Side-chain changes in a nanobody against a Streptomyces glycosyltransferase

The starting design was a 114-residue nanobody, modelled with its three CDRs and one framework residue against a mostly helical patch of a Streptomyces glycosyltransferase. Nothing was tested in the lab: all structures were computed, and each effect was judged by how a structure predictor rated the interface.

Target sequence, possibly a single domain: MKPSICLCMIVKNEAHVIGRCLASVRDLIDTWVISDTGSSDGTQQLIRAALDGIPGELHEEPWVDFGRNRTLNIRHAHAKADYLLLLDADLVIRRQGPLPRLTADSYLLRHEGATECRVRRLVRGDIAWRYEGVTHP

Starting nanobody, numbered sequentially rather than by an antibody scheme: QVQLVETGGGLVQPGGSLRLSCTASGFFGEGLLTTWYRQAPGKQRELVAVIFIRYGSINYTDSVRGRFTISRDNTKNMVYLQMNSLKPEDTAVYYCNVDDDDSWGQGTQVTVSS

Co-folded model of the target and the binder:
């Protein structure tokens, strides 16, 4: 059977991009955990509309730094799915086919931008991941 | 190239109603979502309403909830904003946006004054 996926995001004032981001992953995910660190531009309303009908959690928490906030976000999502998808609000997921059978502890996804790189964005949900310091692309 | 045209604005007394329309021409890709924003003089553009096309889910900013209704005509690929019980604080230029695109139309002016 296909493994379950939990979307994990940290957001603040992303109303201008988050709608298309969430629309691009809605059919891929089974649940979601999003941490909002202080939006006042309608970001939360967009999240709730985009993910209506999918079980999930919206957490409001203060910003500290990227590593601590990402670790807390991942802790909220611990064991909620077979895999966690770590996604930034300004990205759009493009799938080239059905997901392969997922067996590794983590996967790198191709990031297409000014420079191409691969970023670890799909990680096993039952491992207690943490981030140390500021995460760089 | 997508071209957005907002229509339906005007001058109306408090308590009145207007219906705004959002029309997109040119290539209209997936049409994932349509949003309405508004901008009053000296203020930042703010979210008013959103509709996600495939699933039909809708939300509003708190200040318009219960007074405004966003809807879609599936056959004409048009999105509407029905604005009832209008207040002076609703005075703004109203813009629609499709799929969070960077392109914006000229907007339509809504003026609510006694």

The nanobody's L32, L33 and D100 lay along the target's H16 to A23, while its L47, V50, S57 and N59 covered the target's G42 to A50. Binder F52 bridged the two stretches, and binder R54 and Y55 reached the target's R26 and D27. Each round altered the parent, meaning the best design up to then.

Round 1 combined L32F in CDR1 with D100R in CDR3. L32 had rested on target A23, while D100 had touched target H16, V17 and R20 and hydrogen-bonded to the backbone of G19 and R20. The pair ranked far worse and was dropped. No reliable pose emerged. An arginine beside target R20 could have been repelled, or the phenylalanine could have been too bulky, but the two effects could not be separated.

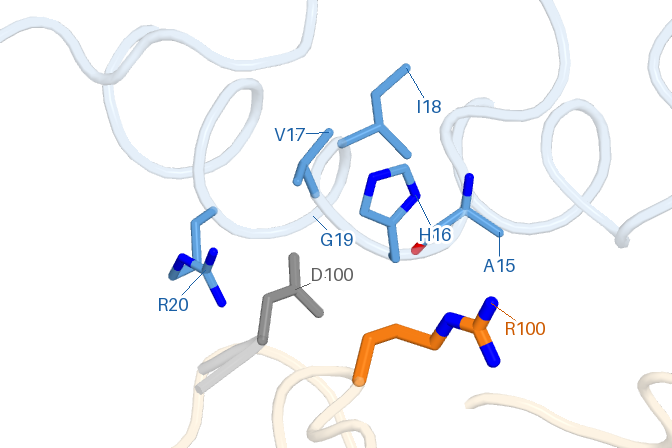
D100R near target H16, G19 and R20, with the old side chain in gray, the new one in orange and the target in blue. Here and below, any dashes link polar atoms that lie close in one sampled model; only those that persist from model to model count as bonds in the text.

Round 2 tried S57G in CDR2, where the serine lay against target A49 and hydrogen-bonded to its backbone. The ranking hardly moved, so the parent stayed. Glycine only grazed target A49 and D52, and binder R54 lost its salt bridge to target D27. The serine's hydrogen bond seemed dispensable.

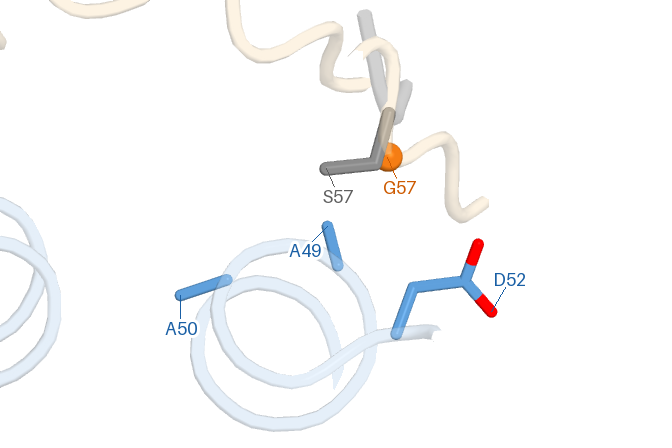
S57G beside target A49, A50 and D52.

In round 3, F52Y added a hydroxyl to the CDR2 ring that sat on target G19, A49 and A50. This was a predicted loss and was not kept. Tyrosine preserved those contacts, reached target A23 and hydrogen-bonded to the backbone of target L46. Glycine and alanine offer a largely nonpolar surface, so one hydrogen bond may not have repaid the cost of burying a polar group there.

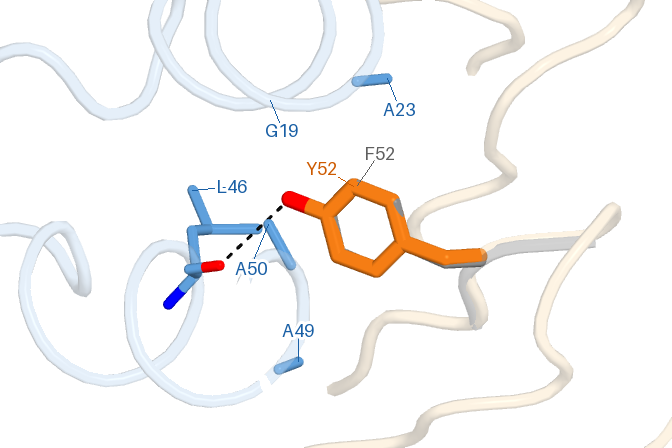
F52Y among target G19, A23, L46, A49 and A50.

Round 4 made I58Y, at a CDR2 residue that only brushed target A49. It was expected to hurt badly and was discarded. The model could not place the variant with confidence. So faint a contact did not explain that, though the isoleucine may have supported the shape of CDR2.

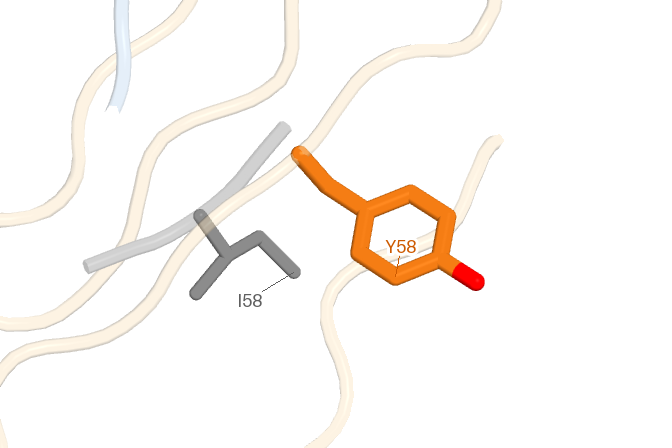
I58Y, with no target residue near enough to be drawn.

Round 5 put S57F in place of the serine bonded to target A49. The result was a large predicted loss, and the serine stayed. There was no dependable pose. Since glycine had been tolerated, the likely trouble was too little room for a ring against the target helix.

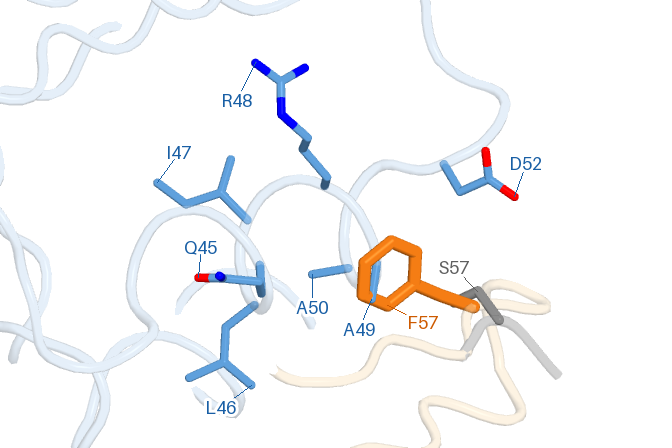
S57F laid onto the parent's pose, near target R48, A49, A50 and D52.

Round 6 paired Y55D with S57N in CDR2. Y55 had leaned on target R26 and hydrogen-bonded to target D27, and S57 had held target A49. Together they ranked worse and were set aside. D55 formed a salt bridge with target R26, which N57 also touched, and binder E30 paired with target R94. However, binder L47, V50 and F52 lost contact with target G42, L46 and G19, respectively. The nanobody apparently shifted, trading packing for charge pairs, though neither substitution could be blamed alone.

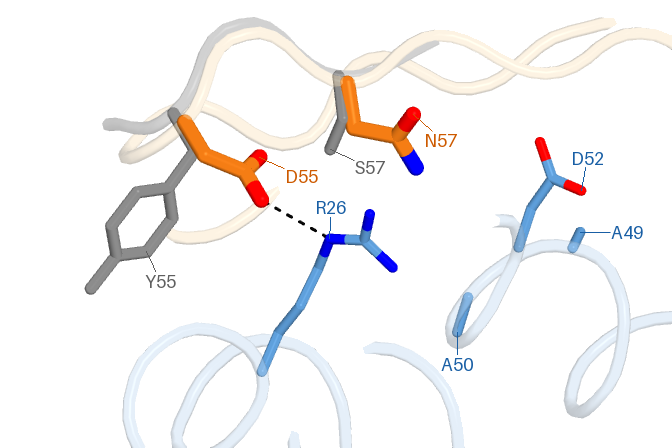
Y55D and S57N near target R26, A49 and D52, with the old binder laid onto the new pose.

Round 7 tested N59H, at a CDR2 asparagine that touched target Q45 and hydrogen-bonded to its backbone. The prediction was essentially unchanged, and the parent was retained. Histidine lay against target Q45 and L46, while binder L47 lost contact with target G42 and L46. The gains and losses may simply have cancelled.

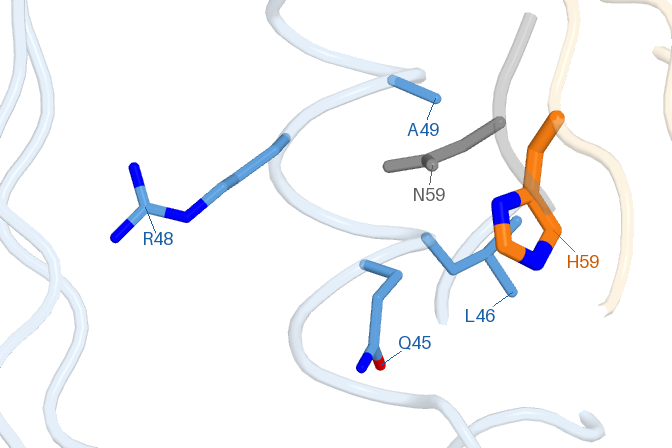
N59H next to target Q45, L46 and A49.

Round 8 introduced L33E in CDR1, where leucine rested on target G19 and R20. The variant ranked far below the parent and went no further. It had no convincing pose. Glutamate might have paired with target R20, but this position probably needed to cover a surface, and a partly buried charge is costly.

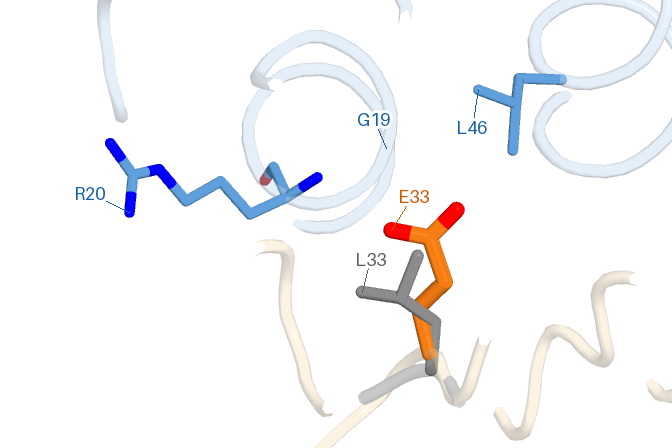
L33E laid onto the parent's pose, near target G19, R20 and L46.

In round 9, Y55R replaced the tyrosine that met target R26 and D27. This was expected to hurt, so tyrosine remained. The arginine found a salt bridge with target D52 but sat close to the positive target R26, and binder L47 came away from target G42 and L46. Charge repulsion and the missing hydrogen bond to target D27 plausibly outweighed the new pairing.

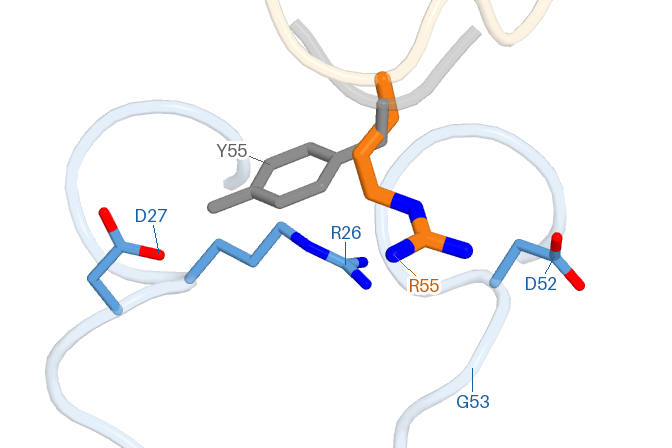
Y55R near target R26, D27 and D52.

Round 10 changed two CDR2 neighbours with R54I and Y55H. Both original residues had engaged target D27, R54 by a salt bridge and Y55 by a hydrogen bond, and Y55 had also touched target R26. A large predicted loss ruled the pair out. No trustworthy pose was found. Disturbing both links to target D27 was a possible cause, but each substitution's share was unknown.

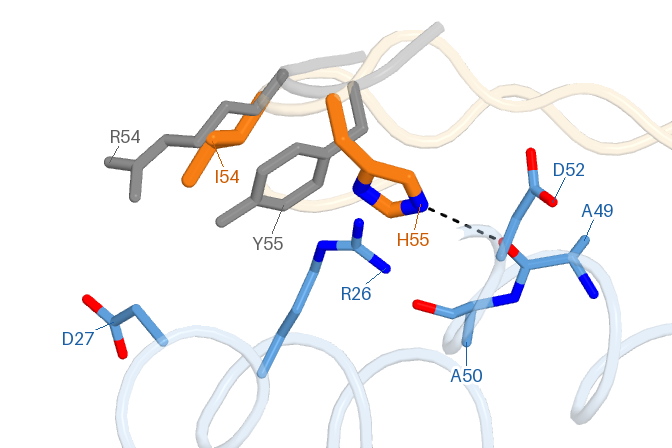
R54I and Y55H near target R26, D27 and D52.

Round 11 made R54K, again at the residue salt-bridged to target D27. It ranked better and became the parent. Lysine kept the same salt bridge, so the contacts did not explain the gain. Its smaller charged tip may have fitted more easily.

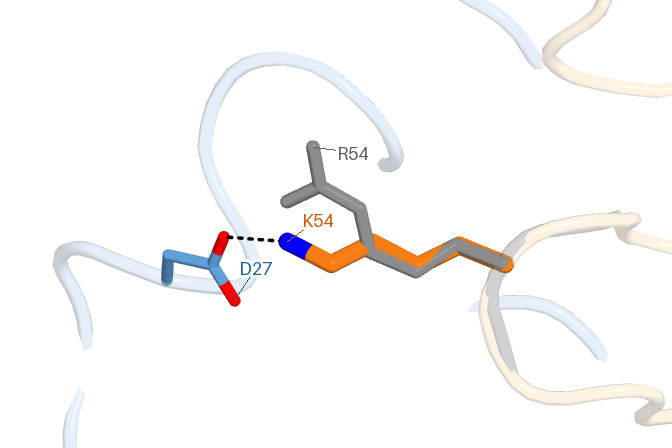
R54K beside target D27.

Round 12 repeated S57G on the K54 parent, removing the serine's hydrogen bond and packing with target A49. The outcome was about level, and the substitution was not adopted. Glycine again just skimmed target A49 and D52. Binder L33 picked up target L46 and A50, while contacts elsewhere lapsed, including the salt bridge from binder K54 to target D27. The interface seemed able to rearrange at little net cost.

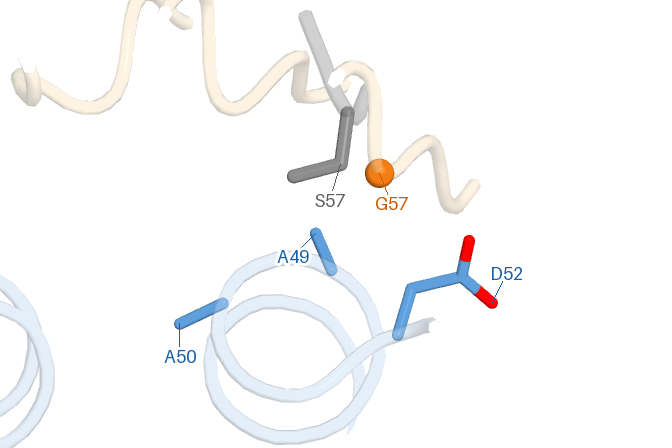
S57G on the K54 parent, near target A49, A50 and D52.

Round 13 tried L33Y at the leucine lying on target G19 and R20. This gave a predicted gain and was carried forward with K54. Tyrosine kept both contacts and extended to target L46, although binder L47 lost that residue and binder N59 lost its hydrogen bond to target Q45. A flat, uncharged ring probably suited the exposed surface at target G19 and was long enough to span both helices.

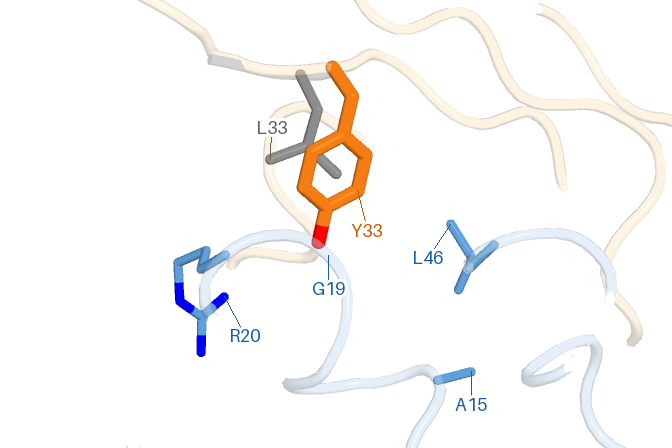
L33Y near target A15, G19, R20 and L46.

Round 14 enlarged that ring with Y33W, where tyrosine touched target G19, R20 and L46. The ranking fell, and Y33 stayed. Tryptophan touched the same three residues, and binder F52 added target L46, so the contacts gave no clear reason. The wider ring may have exceeded the comfortable space.

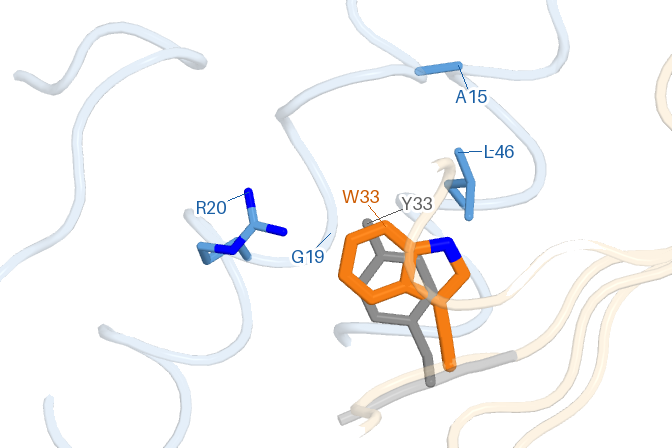
Y33W near target A15, G19, R20 and L46.

Round 15 combined G31I in CDR1 with S57G. G31 had no lasting target contact, while S57 touched target A49 and D52 and hydrogen-bonded to the A49 backbone. The pair ranked better, and both substitutions entered the parent. I31 made no lasting contact either, G57 barely reached target A49 and D52, and binder F52 gained target L46. Isoleucine might have stiffened CDR1, but it was never tested alone, and S57G had been neutral only on earlier parents, so the credit belonged to the pair.

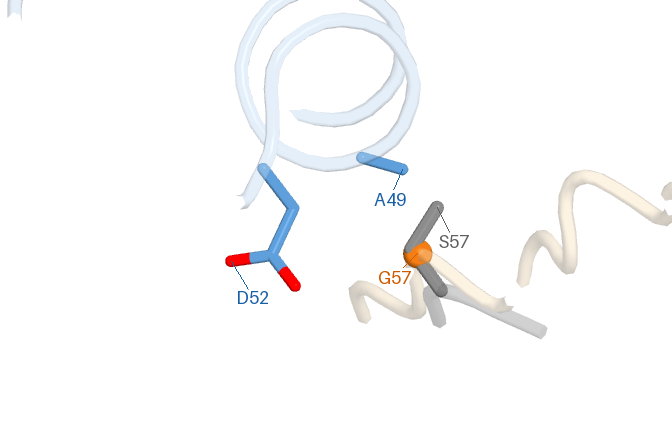
S57G beside target A49 and D52.

Round 16 used F52G to remove the ring that covered target G19, L46, A49 and A50. It was expected to hurt severely and was rejected. Glycine made no stable contact, and binder K54 and Y55 both lost their bonds to target D27. The phenylalanine likely filled the space between the helices and held the rest of CDR2 in position.

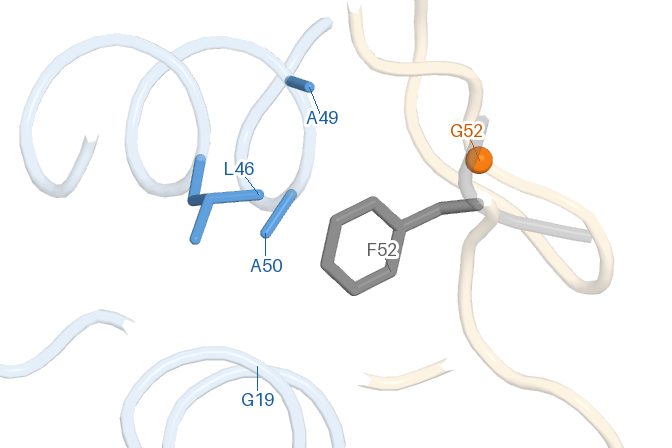
F52G near target G19, L46, A49 and A50.

The best design overall came from round 15 and carried G31I, L33Y, R54K and S57G. It ranked far better than the start and had a confidently predicted interface, though whether it really binds remained unknown.

Final nanobody: QVQLVETGGGLVQPGGSLRLSCTASGFFGEILYTTWYRQAPGKQRELVAVIFIKYGGINYTDSVRGRFTISRDNTKNMVYLQMNSLKPEDTAVYYCNVDDDDSWGQGTQVTVSS

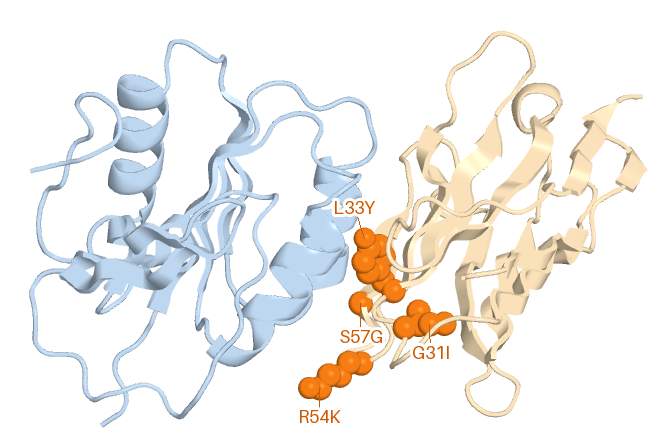
The final complex, with the target in pale blue, the nanobody in pale orange and the side chains that differ from the start as orange spheres.

Overall, the predictions favored two rings over the target's nonpolar patch: phenylalanine at binder 52, on target G19, L46, A49 and A50, and tyrosine at binder 33, on target G19 and L46. At the polar edge they favored lysine at binder 54 facing target D27, and tyrosine at binder 55 against target R26 and D27. Binder 57 did best when small, with glycine alongside I31 in the top design, and binder 59 accepted asparagine or histidine. Binder L32, L47, V50, D99 and D100 completed the interface but were never varied alone.

The substitutions to avoid, by the same predictions, were glutamate or tryptophan at binder 33, tyrosine or glycine at 52, arginine at 55, phenylalanine at 57 and tyrosine at 58. New hydrogen bonds and salt bridges did not guarantee a better rank, and the modelled target seemed to reward well-sized packing across its two helices, with charges kept to the rim.